# Side-chain choices in a minibinder against a Rhodococcus tRNA methyltransferase

A loop methionine, with an arginine and a proline close by in the chain, marked the binding site on the target, tRNA (guanine-N1)-methyltransferase from Rhodococcus. All structures and outcomes here were computed rather than measured, with each substitution judged by how a structure prediction model rated the interface.

Target sequence: MDIPPLHEDLPTVRAWVQESTVWTARRGGRLVGAVRGTADGTAWQIGRLMVAPDLAGNGLGRRLLQHVEQNAPEHTTSFELFTGSKSVRNIRLYTRAGYSQLPPDPSHIPGVVYLSKPNAINSD

Starting minibinder, 89 residues: SDIEELWIDLYKFFEKAVGVAGIEYDNDGDNFSVNIITGDDEGLKEFKDFVKSLLKKYKKNKKIKKALEEALEAIEKGERVLYIEFKGV

Modelled complex:
């Protein structure tokens, strides 16, 4: 599949003051995707990744993930996210993007998978 | 379509929600799924009220209604991690 619709209306940066930023993707004014990054110390917490149902499978999710990672605060050492354990497609997306599942932790919510990826620039 | 409108409704709610939420896609052609993880009782109550409003809005769509009724049942049991799947949409 080509990713042709994404060339025309790729996400514009929407900076939030302080701790979180939301990026949206639009196609001719229609909202078709969103992702959020939130700073938590040196971790960049990524969430609210949403793709319109009629664009599923068109690579928009991957592009949103790449964009939010590229726009992490300068001192970010890791990218972190979580998703439902039944969300096999998204877990595969994250794994292919270099994320690894975190070890079990008593504070983890049952039914939720926690994943992280080191920021290669600052991952000491 | 009802599912496209529902996606927008969910996005608007999640934009304001205190809990952690995601929308997950399983592209076998038919399924749309959402994971809802609420952070506290107030967030769960907000989502419950939202589900009730969606039940009114989508009452004519049996598949959406069925999925929302299942979500409401889980909320009433106090579940904080909800996986809602809209099959055949």
């Amino acid at each position: 599949m080509d990713i042709p619709p994404l060339h025309e209306d790729l996400p514009t940066v929407r900076a939030w003051v302080q701790e979180s930023t939301v990026w949206t993707a639009r196609r001719g004014g229609r909202l078709v995707g969103a992702v959020r990054g939130t700073a938590d110390g040196t971790a960049w917490q990524i969430g609210r990744l949403m793709v319109a149902p009629d664009l599923a499978g068109n690579g928009l999710g991957r592009r949103l993930l790449q964009h939010v990672e590229q726009n992490a605060p300068e001192h970010t050492t890791s990218f972190e996210l979580f998703t439902g354990s039944k969300s096999v497609r998204n877990i595969r997306l994250y794994t292919r993007a270099g994320y690894s599942q975190l070890p079990p932790d008593p504070s983890h919510i049952p039914g939720v998978v926690y994943l992280s990826k080191p920021n290669a620039i600052n991952s000491d | 379509s009802d599912i496209e409108e529902l996606w927008i409704d969910l996005y608007k709610f999640f934009e304001k929600a205190v809990g952690v939420a995601g929308i997950e896609y399983d592209n076998d052609g038919d399924n749309f799924s959402v994971n809802i993880i609420t952070g506290d009782d107030e967030g769960l109550k907000e989502f419950k009220d939202f589900v009730k409003s969606l039940l009114k809005k989508y009452k004519k769509n049996k598949k959406i209604k069925k999925a929302l009724e299942e979500a409401l049942e889980a909320i009433e049991k106090g579940e904080r991690v909800l996986y809602i799947e809209f099959k055949g949409v």

The binder's first helix lay against target Leu31 and the loop from Met50 to Pro53, while its strands reached target Phe82, Thr83, Asn90 and Val112. Every substitution was made in the binder, starting from the best variant so far, called the working design.

## 1. p.Val20Ile

Binder Val20, in a loop, only grazed target Arg48. With isoleucine, predicted affinity was about the same, and the starting design stayed. The Ile20 backbone hydrogen-bonded to that arginine, but binder Ile23 lost its packing against target Met50, so gains and losses may have cancelled.

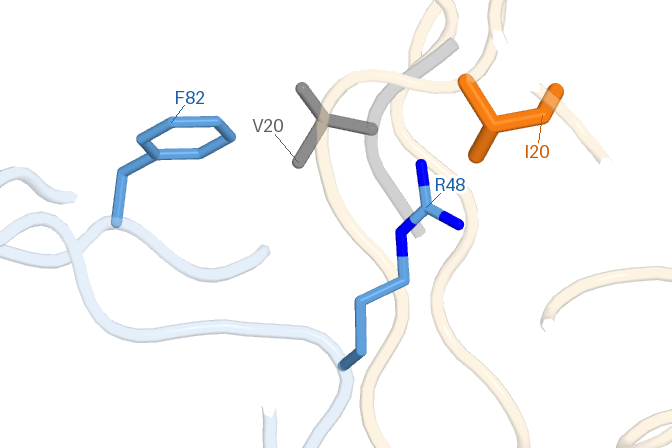
p.Val20Ile near target Arg48 and Phe82, with the old side chain gray, the new one orange and target residues blue. Only one of the repeated predictions is pictured each time, with dashes for its possible hydrogen bonds; the text follows the consensus of the predictions, so the two can differ.

## 2. p.Ile23Ala

Ile23, on the binder's first strand, rested against target Met50. Alanine was predicted to boost binding and entered the working design. Ala23 formed a backbone-to-backbone hydrogen bond with target Arg48, suggesting that a smaller side chain let the main chains approach each other.

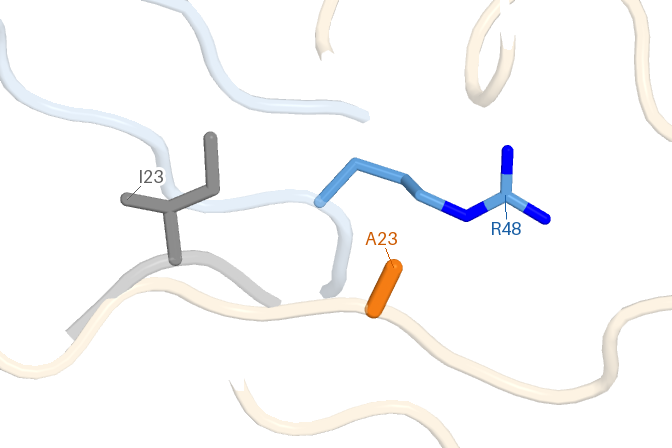
p.Ile23Ala beside target Arg48, with the old binder laid onto the new pose.

## 3. p.Leu10Tyr

Leu10, in the binder's first helix, made only glancing contact with target Met50. The modelled interface was essentially unchanged, and leucine stayed. Tyrosine touched the methionine just as lightly, so its ring probably had little to engage.

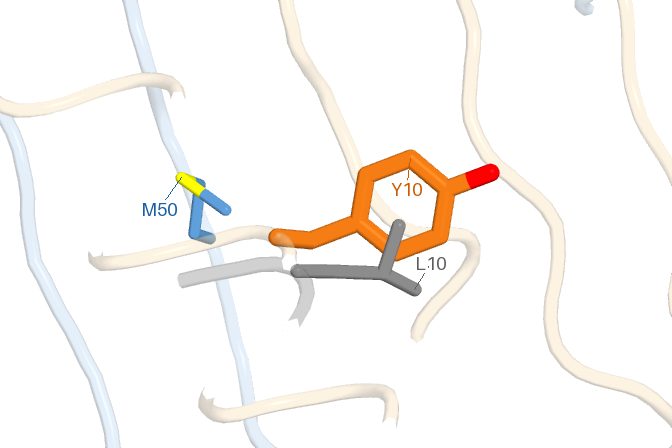
p.Leu10Tyr beside target Met50.

## 4. p.Trp7Leu/p.Ala17Gly

The binder's helical Trp7 covered target Leu31 to Gly33 and Met50 to Pro53, and hydrogen-bonded to the Val51 backbone. Binder Ala17, in a loop, brushed target Arg48. Predicted affinity was far lower for the pair, which was dropped. No reliable pose emerged. Losing the broad ring is a plausible cause, but glycine may also have loosened the loop.

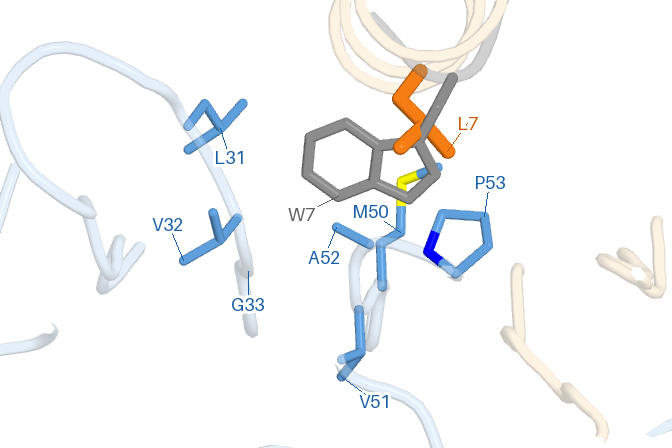
p.Trp7Leu among target Leu31 to Gly33 and Met50 to Pro53.

## 5. p.Ile37Glu

On the binder's second strand, Ile37 sat against target Phe82, Thr83 and Val112. The glutamate variant was a poorer predicted binder and was set aside. It could not be placed with confidence, perhaps because burying a charge against this largely nonpolar patch is costly.

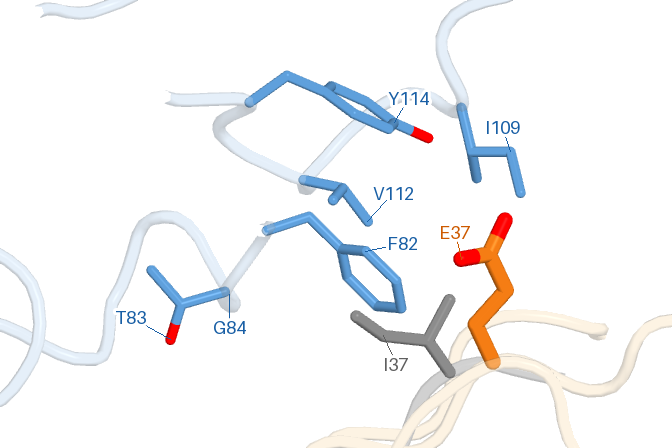
p.Ile37Glu with target Phe82, Thr83, Val112 and their neighbors.

## 6. p.Ile3Met/p.Phe32Ile

Both binder residues faced target Pro53, Ile3 lightly from the first helix and Phe32 more closely from the second strand. The modelled interface deteriorated, and neither substitution was kept. Met3 remained marginal and Ile32 still met the proline, so the contacts did not explain the decline or single out either change.

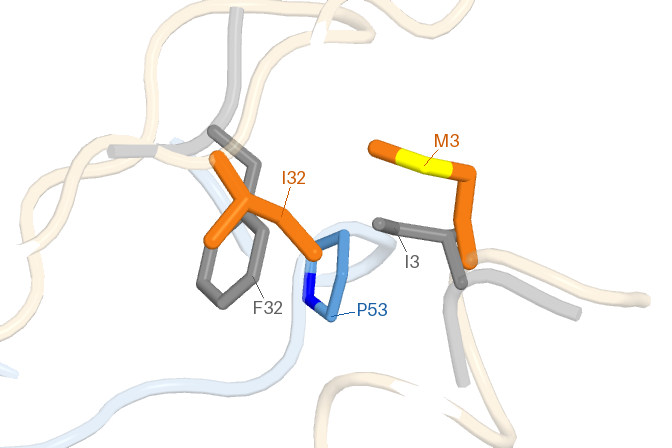
p.Ile3Met/p.Phe32Ile around target Pro53.

## 7. p.Phe32Leu

Here binder Phe32, the partner of target Pro53, was replaced alone. Leucine was predicted to diminish binding, so phenylalanine stayed. Leu32 held no consistent contact with the target. Aromatic faces stack well on proline rings, and a branched aliphatic side chain probably offered a less suitable surface.

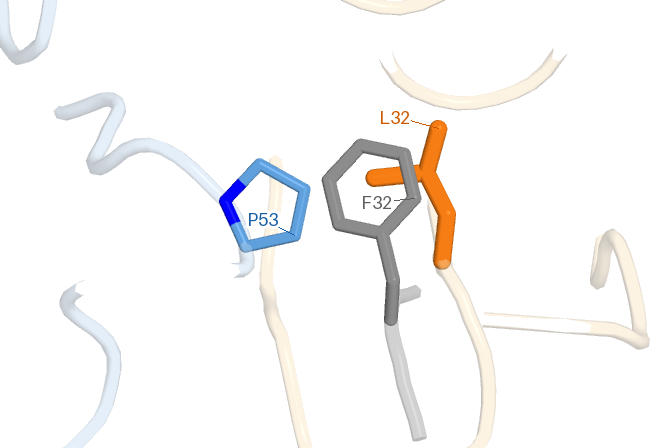
p.Phe32Leu beside target Pro53.

## 8. p.Glu24Phe

Glu24, on the binder's first strand, leaned on target Thr83 and hydrogen-bonded to both Thr83 and Tyr94. Predicted affinity was lower with phenylalanine, which was not retained. The ring only skimmed target Leu49, Thr83 and Asn90, apparently a poor exchange for the carboxylate's hydrogen bonds.

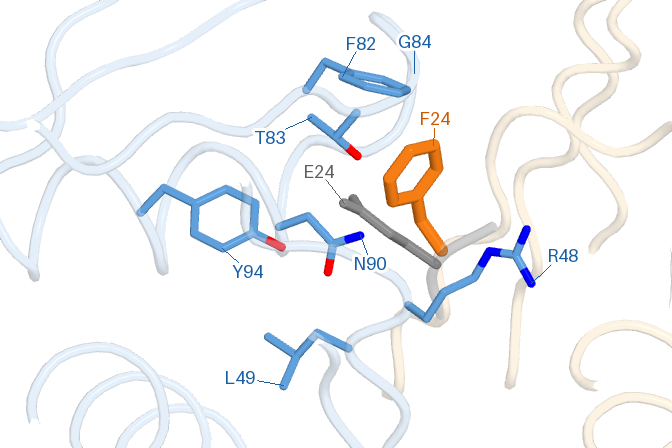
p.Glu24Phe among target Leu49, Thr83, Asn90 and Tyr94.

## 9. p.Glu24Val

Valine, small and well suited to strands, replaced the same binder glutamate that bonded to target Thr83 and Tyr94. The result was a poorer predicted binder, and Glu24 stayed. Val24 nestled against target Asn90, but its side chain could not accept hydrogen bonds, which likely mattered more than size.

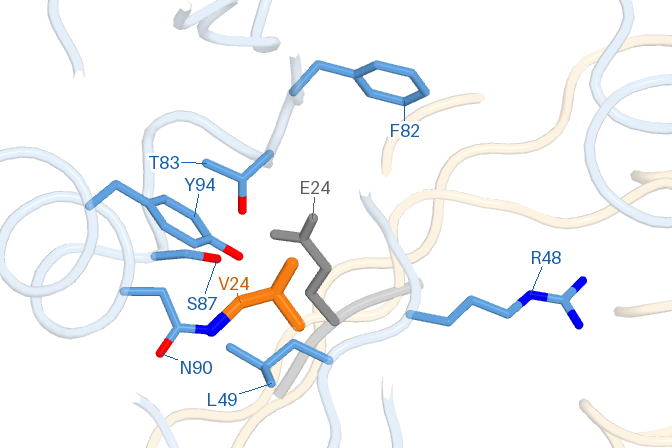
p.Glu24Val among target Thr83, Ser87, Asn90 and Tyr94.

## 10. p.Glu24Leu

Leucine, closer to glutamate in size, took the place of binder Glu24 and its links to target Thr83 and Tyr94. The modelled interface deteriorated, leaving the working design as it was. Leu24 paired backbones with target Leu49 and lay against Met50, which binder Tyr25 ceased to cover. Taken together, the nonpolar replacements suggested that this position needed polar chemistry.

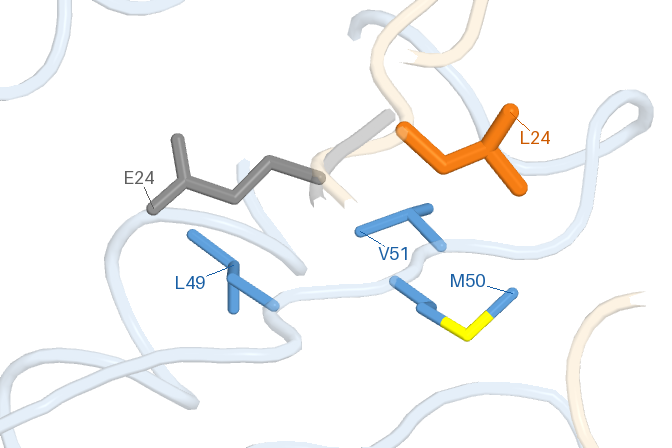
p.Glu24Leu near target Leu49, Met50 and Val51, with the old binder laid onto the new pose.

## 11. p.Tyr83Trp

Tyr83, on the binder's third strand, lay along target Lys86. Tryptophan left predicted affinity about level and was not adopted. It reached target Ser87 as well as Lys86, but the salt bridge from binder Asp28 to target Arg89 disappeared, possibly offsetting the added surface.

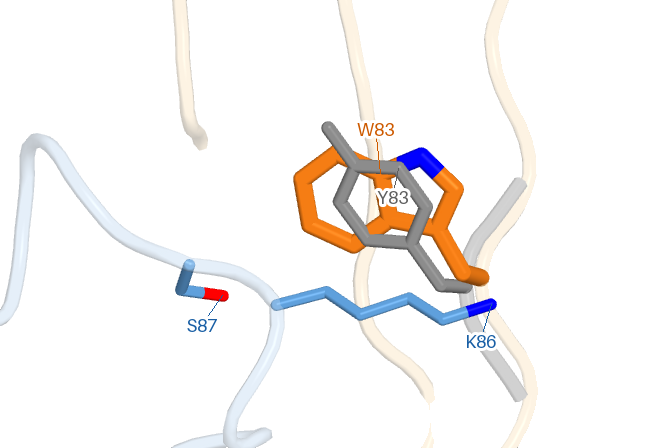
p.Tyr83Trp beside target Lys86 and Ser87.

## 12. p.Asn35Ser/p.Val81Met

Binder Asn35, on the second strand, hydrogen-bonded to target Ser87, and binder Val81, on the third, touched target Val112. Together the substitutions were predicted to diminish binding and were discarded. Both contacts survived, and Met81 also reached target Gly84. Binder Phe14 came away from target Met50, which may have contributed, though neither substitution could be blamed alone.

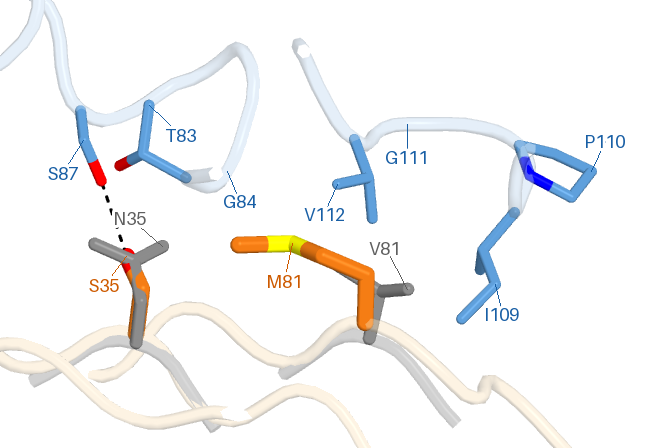
p.Asn35Ser/p.Val81Met near target Gly84, Ser87 and Val112.

## 13. p.Trp7Phe/p.Tyr11Phe

Binder Trp7 spanned the target's Leu31 strand and Met50 loop. One helical turn along, Tyr11 met target Leu31, Ala34 and Met50. The double variant was a comparable predicted binder and was not carried forward. Phe7 kept much of the packing without the hydrogen bond to target Val51, while Phe11 added target Val22 and Thr24. Retaining both rings may have been enough.

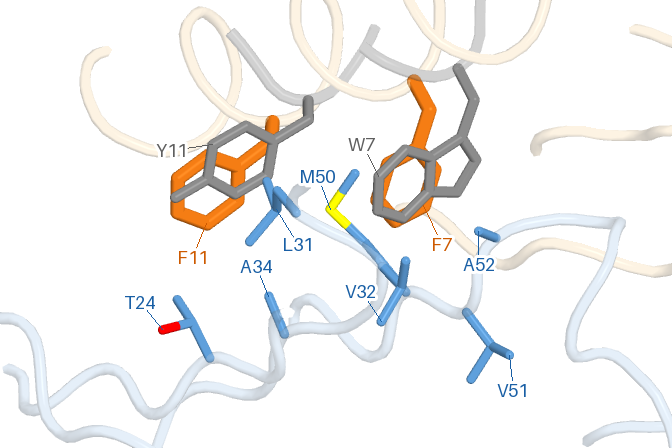
p.Trp7Phe/p.Tyr11Phe against target Thr24, Leu31, Ala34 and Met50 to Ala52.

## 14. p.Trp7Phe/p.Val20Ile

Binder Trp7 hydrogen-bonded to target Val51 amid its broad packing, and the binder's Val20 backbone by now bonded to target Arg48. Predicted affinity was higher, and both substitutions joined the working design. Phe7 covered target Leu31, Val32 and Met50 to Pro53, Ile20 kept the backbone bond, and binder Asp26 gained a hydrogen bond to the target's Val88 backbone. Each substitution had appeared in a neutral trial, so the benefit may have depended on context, and neither could take sole credit.

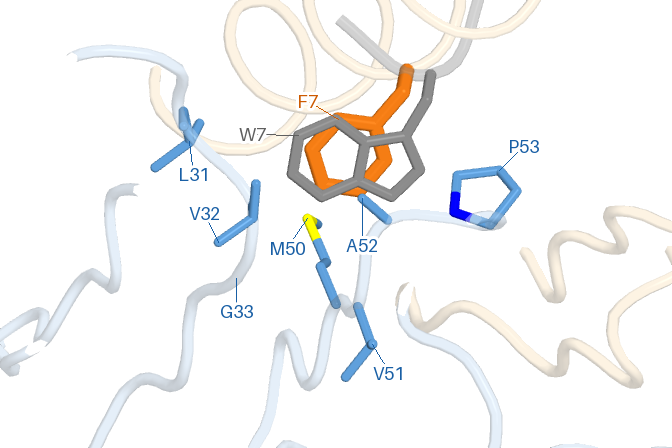
p.Trp7Phe among target Leu31 to Gly33 and Met50 to Pro53.

## 15. p.Phe7His

Binder Phe7 lay across target Leu31, Val32 and Met50 to Pro53 with no hydrogen bond. The modelled interface improved with histidine, which was kept. His7 packed more narrowly, against target Ala52 and Pro53, but hydrogen-bonded to the Leu31 backbone. Binder Asp26 also gained bonds to the backbone of target Arg89 and Asn90. A compact polar ring plausibly satisfied an exposed main-chain group while preserving a flat packing face.

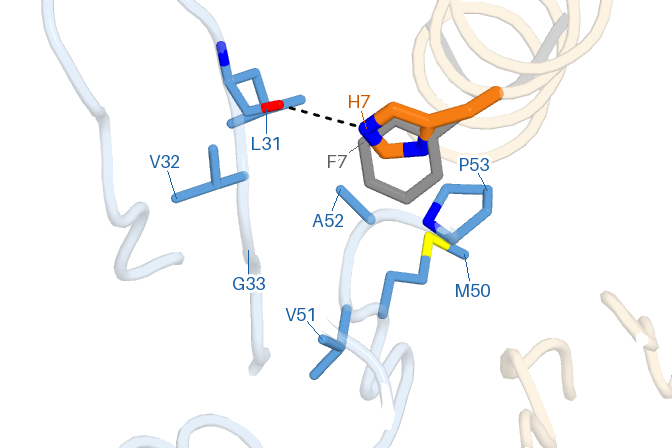
p.Phe7His among target Leu31, Ala52, Pro53 and adjacent residues.

## 16. p.Phe32Val

Binder Phe32 still rested on target Pro53 when valine was tried. This variant was a far poorer predicted binder and was dropped. Its pose was too uncertain to interpret, but the result fitted a preference for an aromatic face against the proline.

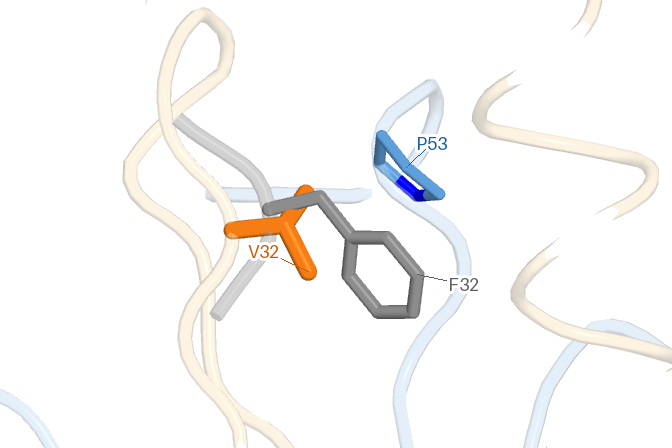
p.Phe32Val beside target Pro53.

## 17. p.Ala23Leu

Binder Ala23 sat against target Arg48, their backbones hydrogen-bonded. Leucine was predicted to diminish binding sharply, so alanine stayed. Leu23 kept those contacts and added target Met50. However, binder Phe14, Asn35 and Ile37 lost contacts with target Met50, Gly84 and Thr83, respectively. As with the original isoleucine, bulk here probably hindered a close fit.

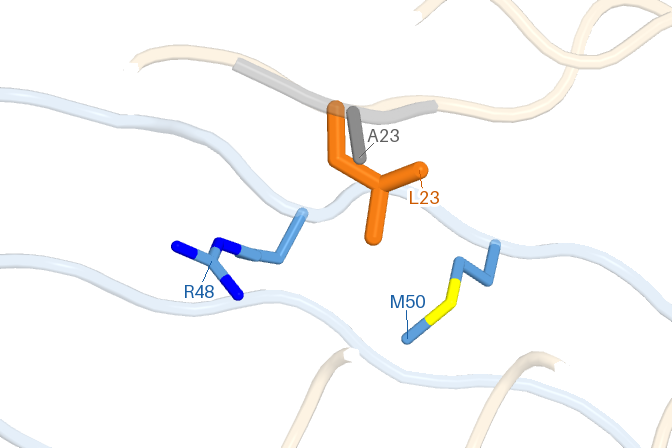
p.Ala23Leu beside target Arg48 and Met50.

## 18. p.Tyr11Lys

Tyr11, in the binder's first helix, covered target Leu31 and Ala34. Predicted affinity was much lower with lysine, and tyrosine was retained. No dependable binding arrangement was found. A flexible, charged side chain presumably suited this nonpolar patch less than either aromatic ring had.

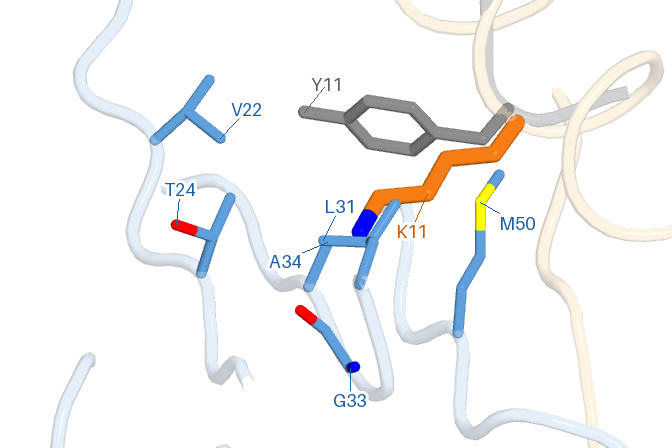
p.Tyr11Lys near target Leu31, Ala34 and Met50, with the variant laid onto the earlier design's pose.

## The overall best design and what the target favored

The design from trial 15, carrying p.Trp7His/p.Val20Ile/p.Ile23Ala, ranked highest. It was a far better predicted binder than the start, with a confidently modelled interface.

Final sequence: SDIEELHIDLYKFFEKAVGIAGAEYDNDGDNFSVNIITGDDEGLKEFKDFVKSLLKKYKKNKKIKKALEEALEAIEKGERVLYIEFKGV

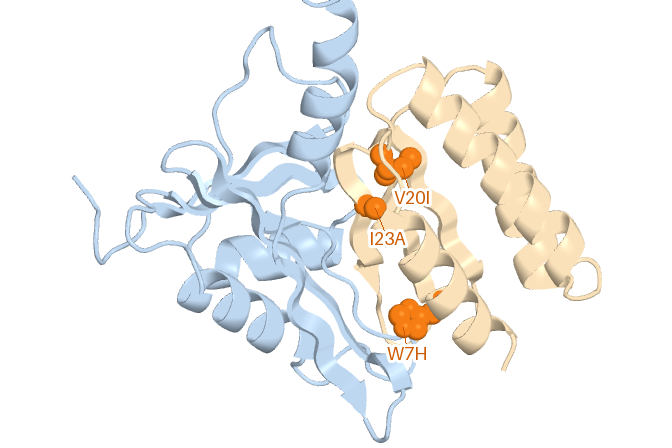
The final complex, with the target pale blue, the binder pale orange and side chains that differ from the start as orange spheres.

The predictions favored a binder whose first strand lay close along the target's Arg48 to Val51 loop, joined through the backbones of binder Ala23 and Tyr25. That went with a small side chain at position 23. Beside it they favored Glu24, which in the final model hydrogen-bonded to target Thr83, Ser87, Asn90 and Tyr94. Binder Asp26 and Asp28 formed salt bridges with target Arg89, although neither was varied.

Around that strand, the predictions favored rings on the binder: histidine at 7 to reach the target's Leu31 backbone, an aromatic at 11 over target Leu31 and Ala34, and phenylalanine at 32 against target Pro53. Nonpolar binder Ile37 suited target Phe82 and Val112, while larger residues at binder positions 10 and 83 brought no predicted gain. The changes to avoid, according to the models, were bulk at 23, nonpolar residues at 24, aliphatic residues at 32 and possibly 7, lysine at 11 and glutamate at 37.